# An antibody Fv against a Sclerotiniaceae J domain protein

The starting design is an antibody Fv that lies across the helices and adjoining loops of its target, a J domain-containing protein from Sclerotiniaceae. Every structure and binding outcome here is computed, not measured.

Target: MTPAAVPQFIDSYTILSVSPSAPRSEVFKAWKQLALSLHPEKNLSRDTKERFQQLRDAYDAIKTARARKHHDALRDQYLAAS

Starting design: VH: QVQLQQPGAELVKPGASVKLSCKASGYTFTNFKIHWVKQRPGRGLEWIGRILPFLDLTAYNEKFKSKATLQVDKPSSTAYMQLSSLTSEDSAVYYCARGYYGGRNSLSYWGQGTTLTVSS VL: QAVVTQESALTTSPGETVTLTCRSSTGAIGAGHLVNWVQEKPDHLFTGLIGGTSNRVPGVPARFSGSLIGDKAALTITGGQTEDEAIYFCALLLPLTGVFGGGTKLTVL

Computed backbone of the complex, before any changes:
């Protein structure tokens, strides 16, 4: 009857602080900088480990052209619905 | 309709701490970064840091890492900046500004600023 | 640490096109960077104009546009108006830091 609600979308460009037009080299640079700032092995709090994983998931979502194509399709869907 | 409400003024003594507030309304608070900016009279703007409420993910200007702590209270849609060990050099106007969601880090909406005076 | 450089002052006339620039000391400003343009009017009235290098904030007049020109970010005001007299800041927002330029005072005579 009613279509399923659009799933919550996590925008990796927001999390990594990069442009949606960013080349892969800038995406990697952004991820590396943010990952180093968290340092889960040097700061072993549970919150730090969870935030590091969320940051890694954001990177993996746009790390490759294939992943990024999928991410951007969901993003377009989310932006059109909003 | 987007509003960032800040107290107009704070008067504090040297050596104390203060917690400046930024109450957001008119949008989904967790979807947008909040940036904090310092302006001293007759000077330019200094970026202090930002927080992404969705993850409590912070970043700070190195100059302010030992001075400022950024927090959010999601239920009240309020961002906070605590400034510690206050000196006269911390006297300034402090703004919060909202960025876009979706990787467009825009400083699109600004609070009216809180004038902090650090005086004996 | 990055230093962001802007013209200290520019003068234009109503109806004319003027371009403000924003350069980073650490290298070219490119497609992956987040450049923001902010207008300051009297009594500390700050208004965002452009975010994400070229995206106009809703409600901002169409005469304002953002772009990359060579190694720099640019704000172009096409057909400037007397109310455009203001100080314009660019901000380069990076994953772990942000830097404001010194601001350009635009005079419209």
């Amino acid at each position: 009857m009613t279509p399923a609600a659009v799933p919550q979308f996590i925008d990796s460009y927001t999390i990594l602080s990069v442009s949606p037009s960013a080349p892969r080299s800038e995406v990697f640079k952004a991820w590396k900088q943010l990952a180093l700032s968290l340092h889960p092995e040097k700061n072993l709090s549970r919150d730090t480990k969870e935030r590091f994983q969320q940051l890694r998931d954001a990177y993996d979502a746009i790390k490759t052209a294939r992943a990024r194509k999928h991410h951007d399709a969901l993003r377009d869907q989310y932006l059109a619905a909003s | 309709q987007v509003q960032l409400q800040q107290p107009g003024a704070e008067l504090v003594k040297p050596g104390a701490s203060v917690k400046l507030s930024c109450k957001a309304s008119g949008y989904t608070f967790t979807n947008f970064k909040i940036h904090w900016v310092k302006q001293r009279p007759g000077r330019g703007l200094e970026w202090i840091g930002r927080i992404l409420p969705f993850l409590d993910l912070t970043a700070y200007n190195e100059k302010f890492k030992s001075k400022a702590t950024l927090q959010v209270d999601k239920p009240s849609s309020t961002a906070y900046m605590q400034l510690s060990s206050l000196t006269s050099e911390d006297s300034a106007v402090y703004y919060c500004a909202r960025g876009y969601y979706g990787g467009r880090n825009s400083l699109s909406y600004w609070g009216q600023g809180t004038t902090l005076t650090v005086s004996s | 640490q990055a230093v962001v450089t802007q013209e200290s002052a520019l003068t234009t006339s109503p109806g004319e096109t003027v371009t403000l620039t924003c350069r980073s000391s650490t290298g070219a400003i490119g497609a992956g960077h987040l450049v923001n343009w902010v207008q300051e009017k009297p009594d500390h009235l700050f208004t965002g104009l452009i975010g994400g290098t070229s995206n106009r904030v809703p409600g901002v007049p169409a005469r304002f546009s953002g772009s990359l020109i060579g190694d720099k970010a640019a704000l172009t005001i096409t057909g400037g108006q007397t109310e455009d007299e203001a100080i314009y800041f660019c901000a380069l927002l990076l994953p772990l830091t942000g830097v404001f330029g010194g601001g350009t005072k635009l005079t419209v005579l």

Numbering is sequential along each chain. Heavy-chain CDR-H2 covers target Ile10 and Ile15, while CDR-H3 hydrogen-bonds around target Asp11 and Thr14. Light-chain CDR-L1 follows the target's Ser17–Ser21 loop, and CDR-L3 rests on the helix bearing Ala30 and Leu34. Each mutant is compared with the reference, the best design up to that point.

## Heavy-chain K33P + R104Y

Introduced into this binder, K33P + R104Y is a predicted improvement for binding, and it becomes the reference. In CDR-H3, Arg104 sat near target Arg75, like charge against like, whereas tyrosine packs on target Leu79. In CDR-H1, Pro33 still touches target Thr14 but gives up the lysine's hydrogen bonds to Thr14 and Ser17. Relief of repulsion plausibly outweighs that loss, though neither substitution is tested alone.

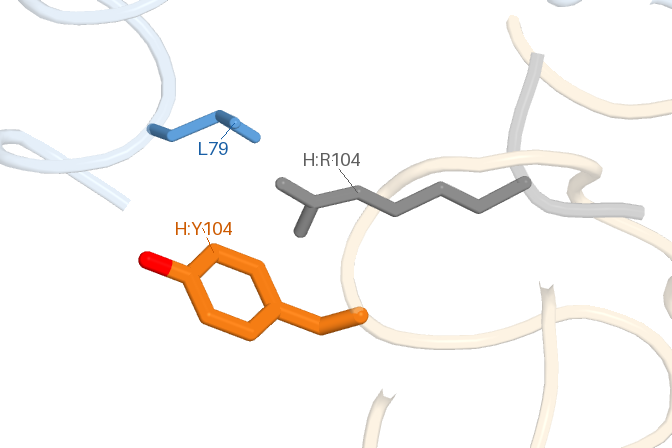
Heavy-chain R104Y beside target Leu79, with the old side chain gray, the new one orange and target residues blue. Throughout, dashed lines are the polar contacts of just the one model drawn; the discussion ignores those that don't recur across predictions.

## Light-chain L94R + P95A

In the L94R + P95A mutant, the modelled association is about as strong as in the reference, which stays. Leu94 in CDR-L3 only grazed target Ser17; arginine forms a salt bridge with target Glu26 but also approaches the positive Lys29. Ala95 keeps the proline's packing on target Ala30 and Leu34 and loses that on Ser17. These gains and costs may cancel.

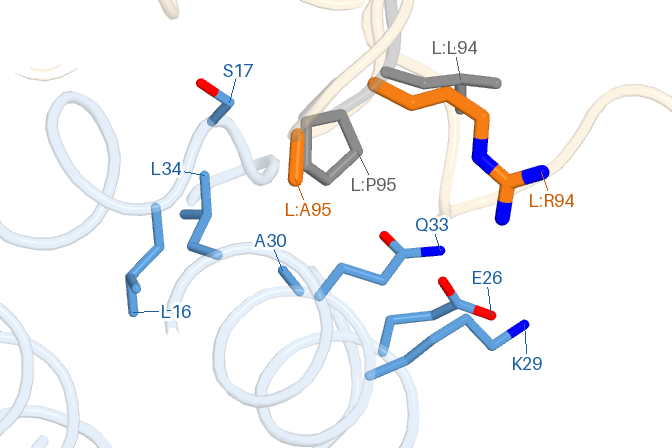
Light-chain L94R and P95A with target Ser17, Glu26, Lys29, Ala30 and Leu34.

## Heavy-chain N31Y + G103L, light-chain A31G + P95S

Following these substitutions, predicted binding falls sharply. No reliable pose emerges, so only the old contacts can guide us. Heavy-chain Asn31 hydrogen-bonded to target Tyr78, and Gly103 brushed target Pro20. Light-chain Ala31 packed on target Pro23, and Pro95 on Ser17, Ala30 and Leu34. Lost nonpolar packing or crowding in CDR-H3 could each contribute.

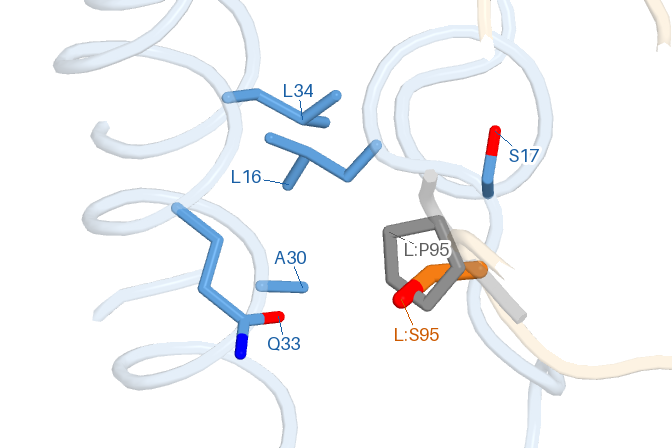
Light-chain P95S with target Ser17, Ala30 and Leu34.

## Heavy-chain N105I + L107F, light-chain L94R

When this set is introduced, the computed complex is tighter, and the mutant becomes the reference. None of the new side chains holds a steady target contact, not even light-chain Arg94. Nearby, heavy-chain Gly103 gains a backbone hydrogen bond to target Thr14, and Tyr104 packs on target Pro20. The hydrophobic replacements may reshape CDR-H3, but their own contacts do not explain the gain.

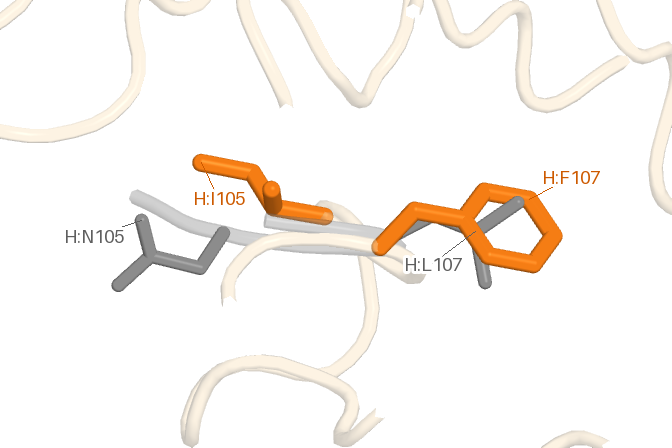
Heavy-chain N105I and L107F, with no target residue near enough to draw.

## Heavy-chain F54V + D56T, light-chain G32F

These substitutions are a predicted setback for binding. Heavy-chain Phe54 packed on target Ile10 and Gln54, which the shorter valine cannot steadily reach. Thr56 packs on target Arg51 in place of a backbone hydrogen bond. Light-chain Phe32 adds packing on target Ala22, Pro23 and Glu26, where glycine offered almost none, yet this does not rescue the mutant. Losing the CDR-H2 aromatic ring is one likely cost.

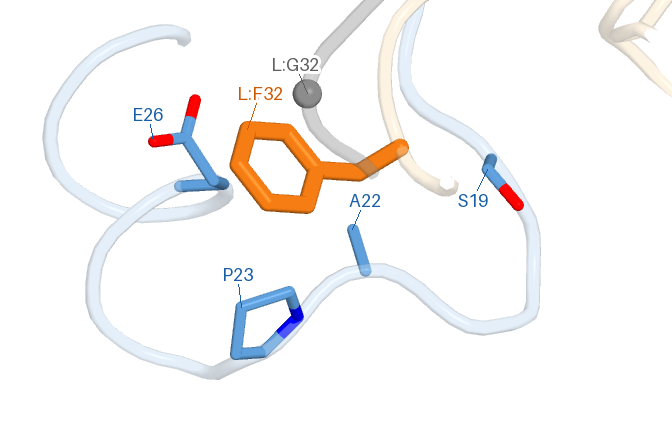
Light-chain G32F with target Ser19, Ala22, Pro23 and Glu26.

## Heavy-chain R50L + F54L + G102N, light-chain L34V

In this mutant, predicted binding is far weaker than in the reference, and the Fv finds no dependable placement. Heavy-chain Arg50 had little contact, but Phe54 covered target Ile10 and Gln54, and the Gly102 backbone bonded to target Thr14. Light-chain Leu34 lay along target Ser17, Val18 and Ser19. Shortening the packing side chains while adding bulk at a close backbone approach may disturb several loops together.

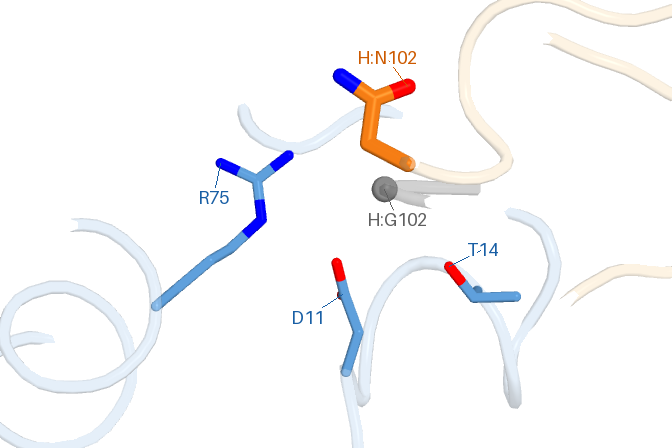
Heavy-chain G102N with target Asp11, Thr14 and Arg75.

## Heavy-chain F54I + Y104W, light-chain P95L + L96I

Following these changes, modelled binding is reduced. Heavy-chain Ile54 keeps target Ile10 but loses Gln54, and Trp104 simply retains the packing on target Pro20. Light-chain Leu95 packs on target Lys29 and Ala30, leaving Ser17 and Leu34, while Ile96 loses target Ser37. All the replacements are hydrophobic, which suggests that shape matters as much as polarity here.

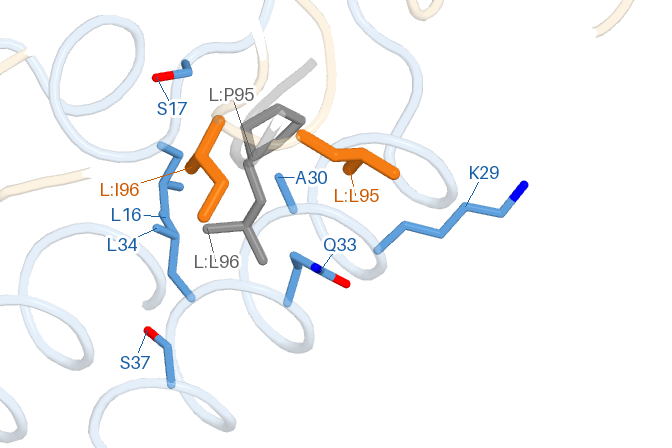
Light-chain P95L and L96I with target Lys29, Ala30, Gln33, Leu34 and Ser37.

## Heavy-chain I34M, light-chain H33Y + T53A + P95A

When these are introduced, the complex is predicted to be tighter, giving a new reference. The pose shifts. Light-chain Ala95 packs on target Ala30, Gln33 and Leu34 and makes a backbone-to-backbone hydrogen bond with Ser17, which proline, lacking an amide hydrogen, could not donate. Heavy-chain Arg50 gains hydrogen bonds to target Ile15 and Ser17.

Light-chain Tyr33 only skims target Ser19, and neither light-chain Ala53 nor heavy-chain Met34 makes steady contact. Since P95A also appeared in a neutral mutant, the gain may depend on the combination.

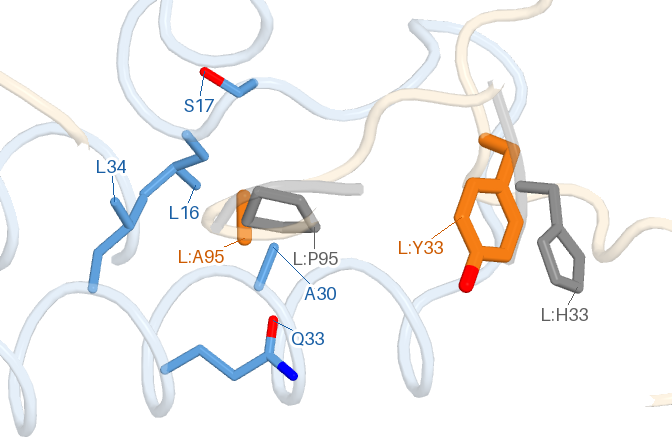
Light-chain P95A and H33Y, with target Ser17, Ala30, Gln33 and Leu34.

## Heavy-chain L52M, light-chain L93R

This pair is a large predicted setback for binding. Heavy-chain Met52 packs on target Thr14 and Ile15 as leucine did, and light-chain residue 93 remains marginal to target Ser17. The losses lie elsewhere: heavy-chain Arg50 releases Ser17, and Tyr101 releases target Phe9 and Ile10. The substitutions may displace neighbouring loops, but their own contacts leave the drop unexplained.

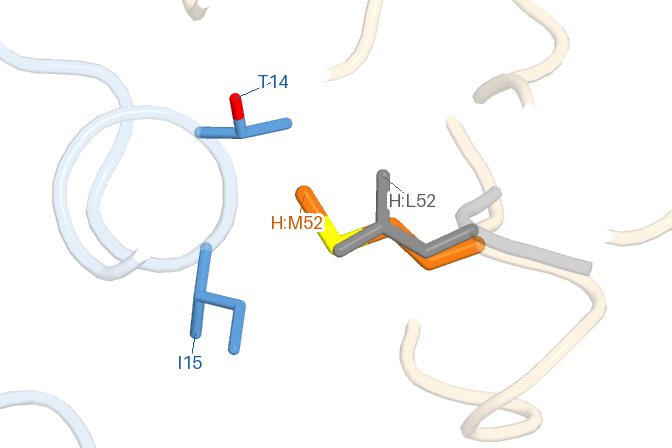
Heavy-chain L52M with target Thr14 and Ile15.

## Heavy-chain L52I + D56E + Y104R, light-chain A95D

In this mutant, the computed interaction is much weaker than in the reference. Heavy-chain Ile52 preserves its packing and Glu56 keeps a salt bridge to target Arg51, but Arg104 abandons target Pro20. Light-chain Asp95 pairs with target Lys29 while approaching the negative Glu26, and loses the Ser17 backbone bond and the packing on Ala30 and Leu34. Charge seems a poor exchange for those close fits.

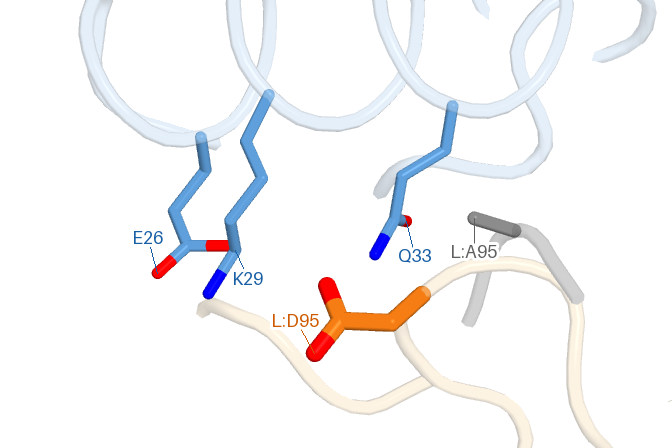
Light-chain A95D with target Glu26, Lys29 and Gln33.

## Heavy-chain L55I + Y101L

Following L55I + Y101L, predicted binding is essentially unaltered, and the reference stands. Tyr101 hydrogen-bonded to the backbone of target Phe9 and Asp11 and packed on Ile10, Asp11, Thr14 and Tyr78; leucine makes only glancing contact. Compensation may come from new backbone hydrogen bonds: heavy-chain Ile55, still on target Ile15, bonds to Arg51, while heavy-chain Gly102 and Gly103 bond to target Asp11 and Thr14.

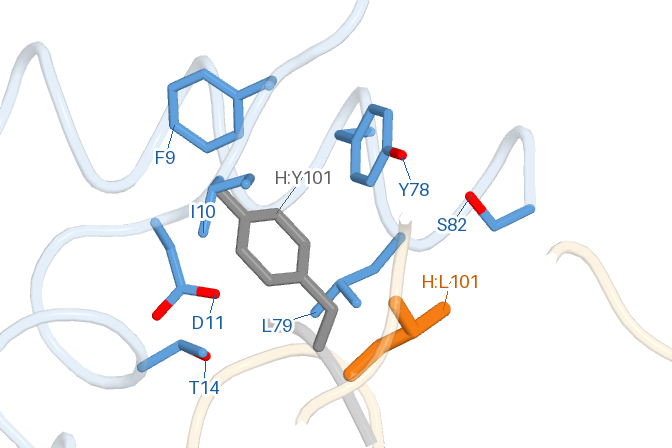
Heavy-chain Y101L with target Phe9, Ile10, Asp11, Thr14 and Tyr78.

## Heavy-chain D56G, light-chain R94G

When this pair is introduced, the modelled complex is far weaker. In the reference, heavy-chain Asp56 forms a salt bridge with target Arg51, and light-chain Arg94 with target Glu26. Both vanish, as do the backbone bonds from light-chain Gly32 and Ala95 to target Ser19 and Ser17. Glycine's flexibility may add to the cost by loosening the loops.

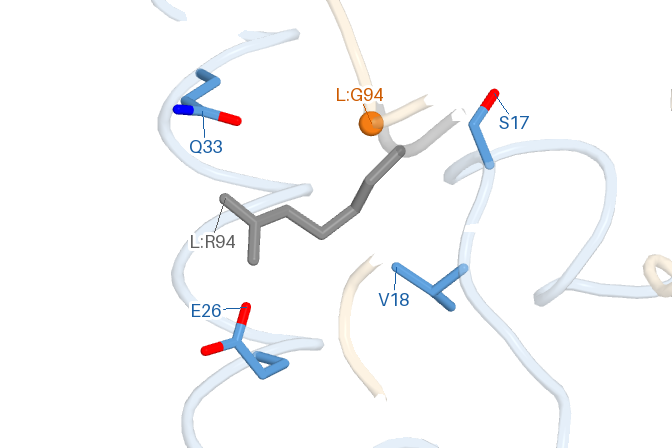
Light-chain R94G with target Ser17, Val18, Glu26 and Gln33.

## Heavy-chain L52K + G102D

L52K + G102D is a major predicted setback, with no trustworthy pose. Leu52 packed on target Thr14 and Ile15, an unwelcoming surface for lysine's charge. The Gly102 backbone bonded to target Thr14 and Arg75; aspartate might in principle pair with that arginine, but there may be no room, and target Asp11 is close.

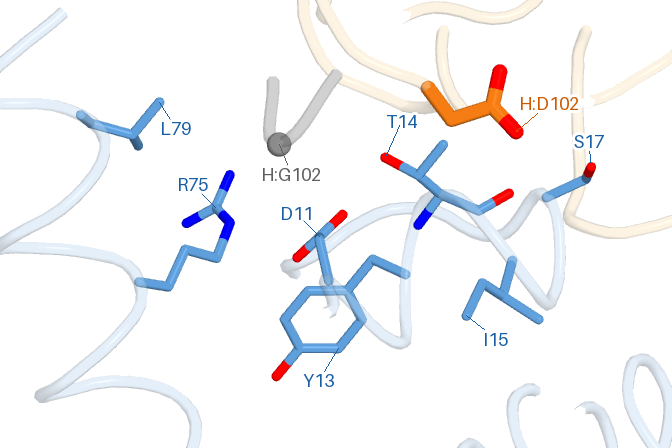
Heavy-chain G102D, laid onto the reference pose, with target Asp11, Thr14 and Arg75.

## Heavy-chain L57I + T58K, light-chain G32A + R94G

In this mutant, binding is predicted to be far weaker than in the reference. Heavy-chain Ile57 loses the leucine's packing on target Arg51, and Lys58 scarcely reaches target Ser37. Light-chain Ala32 touches target Glu26 but forfeits the Ser19 backbone bond. Gly94 again removes the Glu26 salt bridge, and light-chain Ala95 again loses its bond to target Ser17, suggesting that Arg94 helps hold CDR-L3 in place.

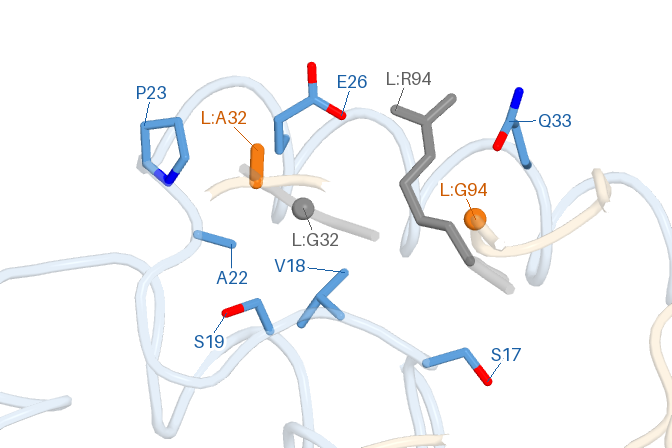
Light-chain G32A and R94G with target Ser17, Ser19 and Glu26.

## Heavy-chain D56N + A59L

Following D56N + A59L, computed binding is enhanced, and this becomes the reference. Asn56 gives up the salt bridge and backbone bond to target Arg51, so these are dispensable in this setting. Ala59 hardly touched the target, but leucine reaches target Leu55, and heavy-chain Leu57 adds packing on target Ile15 and Gln54. Heavy-chain Arg50 switches its hydrogen bonding to the target Thr14 backbone. Broader hydrophobic contact probably repays the lost charge pair.

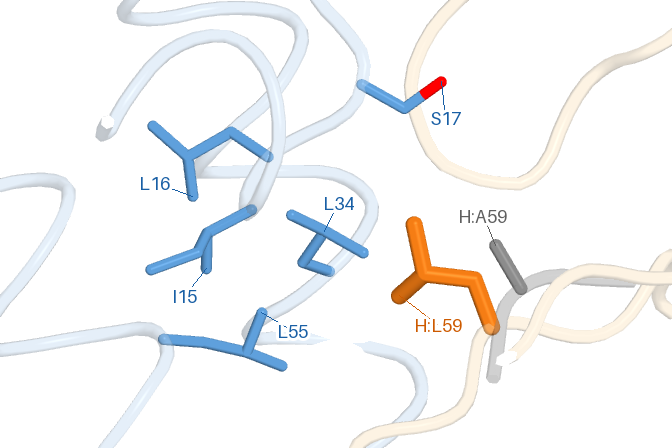
Heavy-chain A59L with target Ile15, Leu34 and Leu55.

## Heavy-chain L52I + L59S + Y101G

When these are introduced, the predicted complex is much weaker. Ile52 keeps target Thr14 and Ile15 and adds Ile10, but Ser59 loses target Leu55. Gly101 surrenders the tyrosine's backbone bonds to the target and its packing on Asp11, Thr14 and Tyr78. Leucine was tolerated at 101 alongside L55I, so the damage may reflect removing the side chain entirely, the other substitutions, or both.

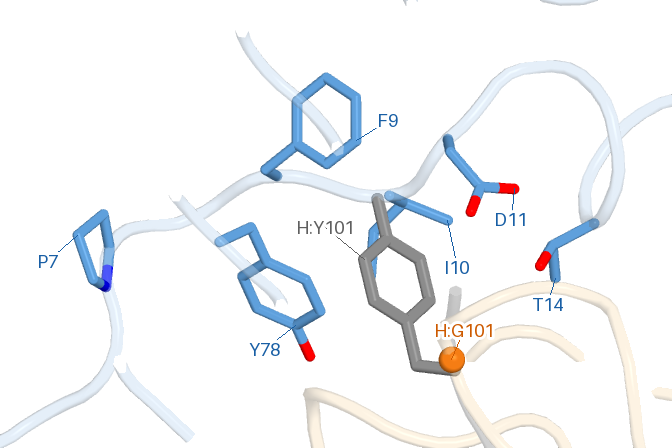
Heavy-chain Y101G with target Phe9, Asp11, Thr14 and Tyr78.

## What the target asks of a binder

The best design overall is the D56N + A59L mutant, with a confidently modelled interface and far better predicted binding than the start. It carries heavy-chain K33P + I34M + D56N + A59L + R104Y + N105I + L107F and light-chain H33Y + T53A + L94R + P95A.

Final design: VH: QVQLQQPGAELVKPGASVKLSCKASGYTFTNFPMHWVKQRPGRGLEWIGRILPFLNLTLYNEKFKSKATLQVDKPSSTAYMQLSSLTSEDSAVYYCARGYYGGYISFSYWGQGTTLTVSS VL: QAVVTQESALTTSPGETVTLTCRSSTGAIGAGYLVNWVQEKPDHLFTGLIGGASNRVPGVPARFSGSLIGDKAALTITGGQTEDEAIYFCALLRALTGVFGGGTKLTVL

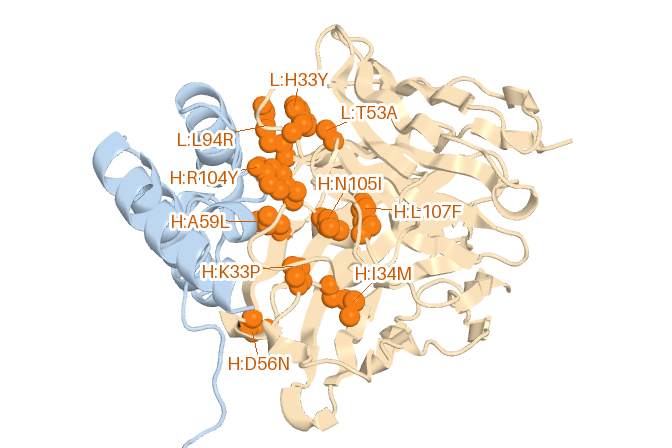
The final complex, with the target pale blue, the binder pale orange and side chains that differ from the start as orange spheres.

The predictions favor a hydrophobic CDR-H2, with leucines at heavy-chain 52, 55, 57 and 59 covering the area around target Thr14, Ile15 and Leu55, and Phe54 over target Val6, Pro7 and Ile10. In CDR-H3 they favor Gly102 against target Thr14 and Arg75, tyrosine at 104 beside target Pro20, and a sizeable side chain at 101, where tyrosine also bonds to the target backbone.

On the light chain, they favor Gly32 and Ala95 for backbone pairing with target Ser19 and Ser17, Leu34 along that loop, Leu96 on target Gln33 and Leu34, and Arg94 facing target Glu26.

Best avoided are charge at heavy-chain 52 or 104 or light-chain 95, a smaller residue at heavy-chain 54, any side chain at heavy-chain 102, and glycine at light-chain 94. Because the substitutions always come in groups, each preference remains an inference from computed models.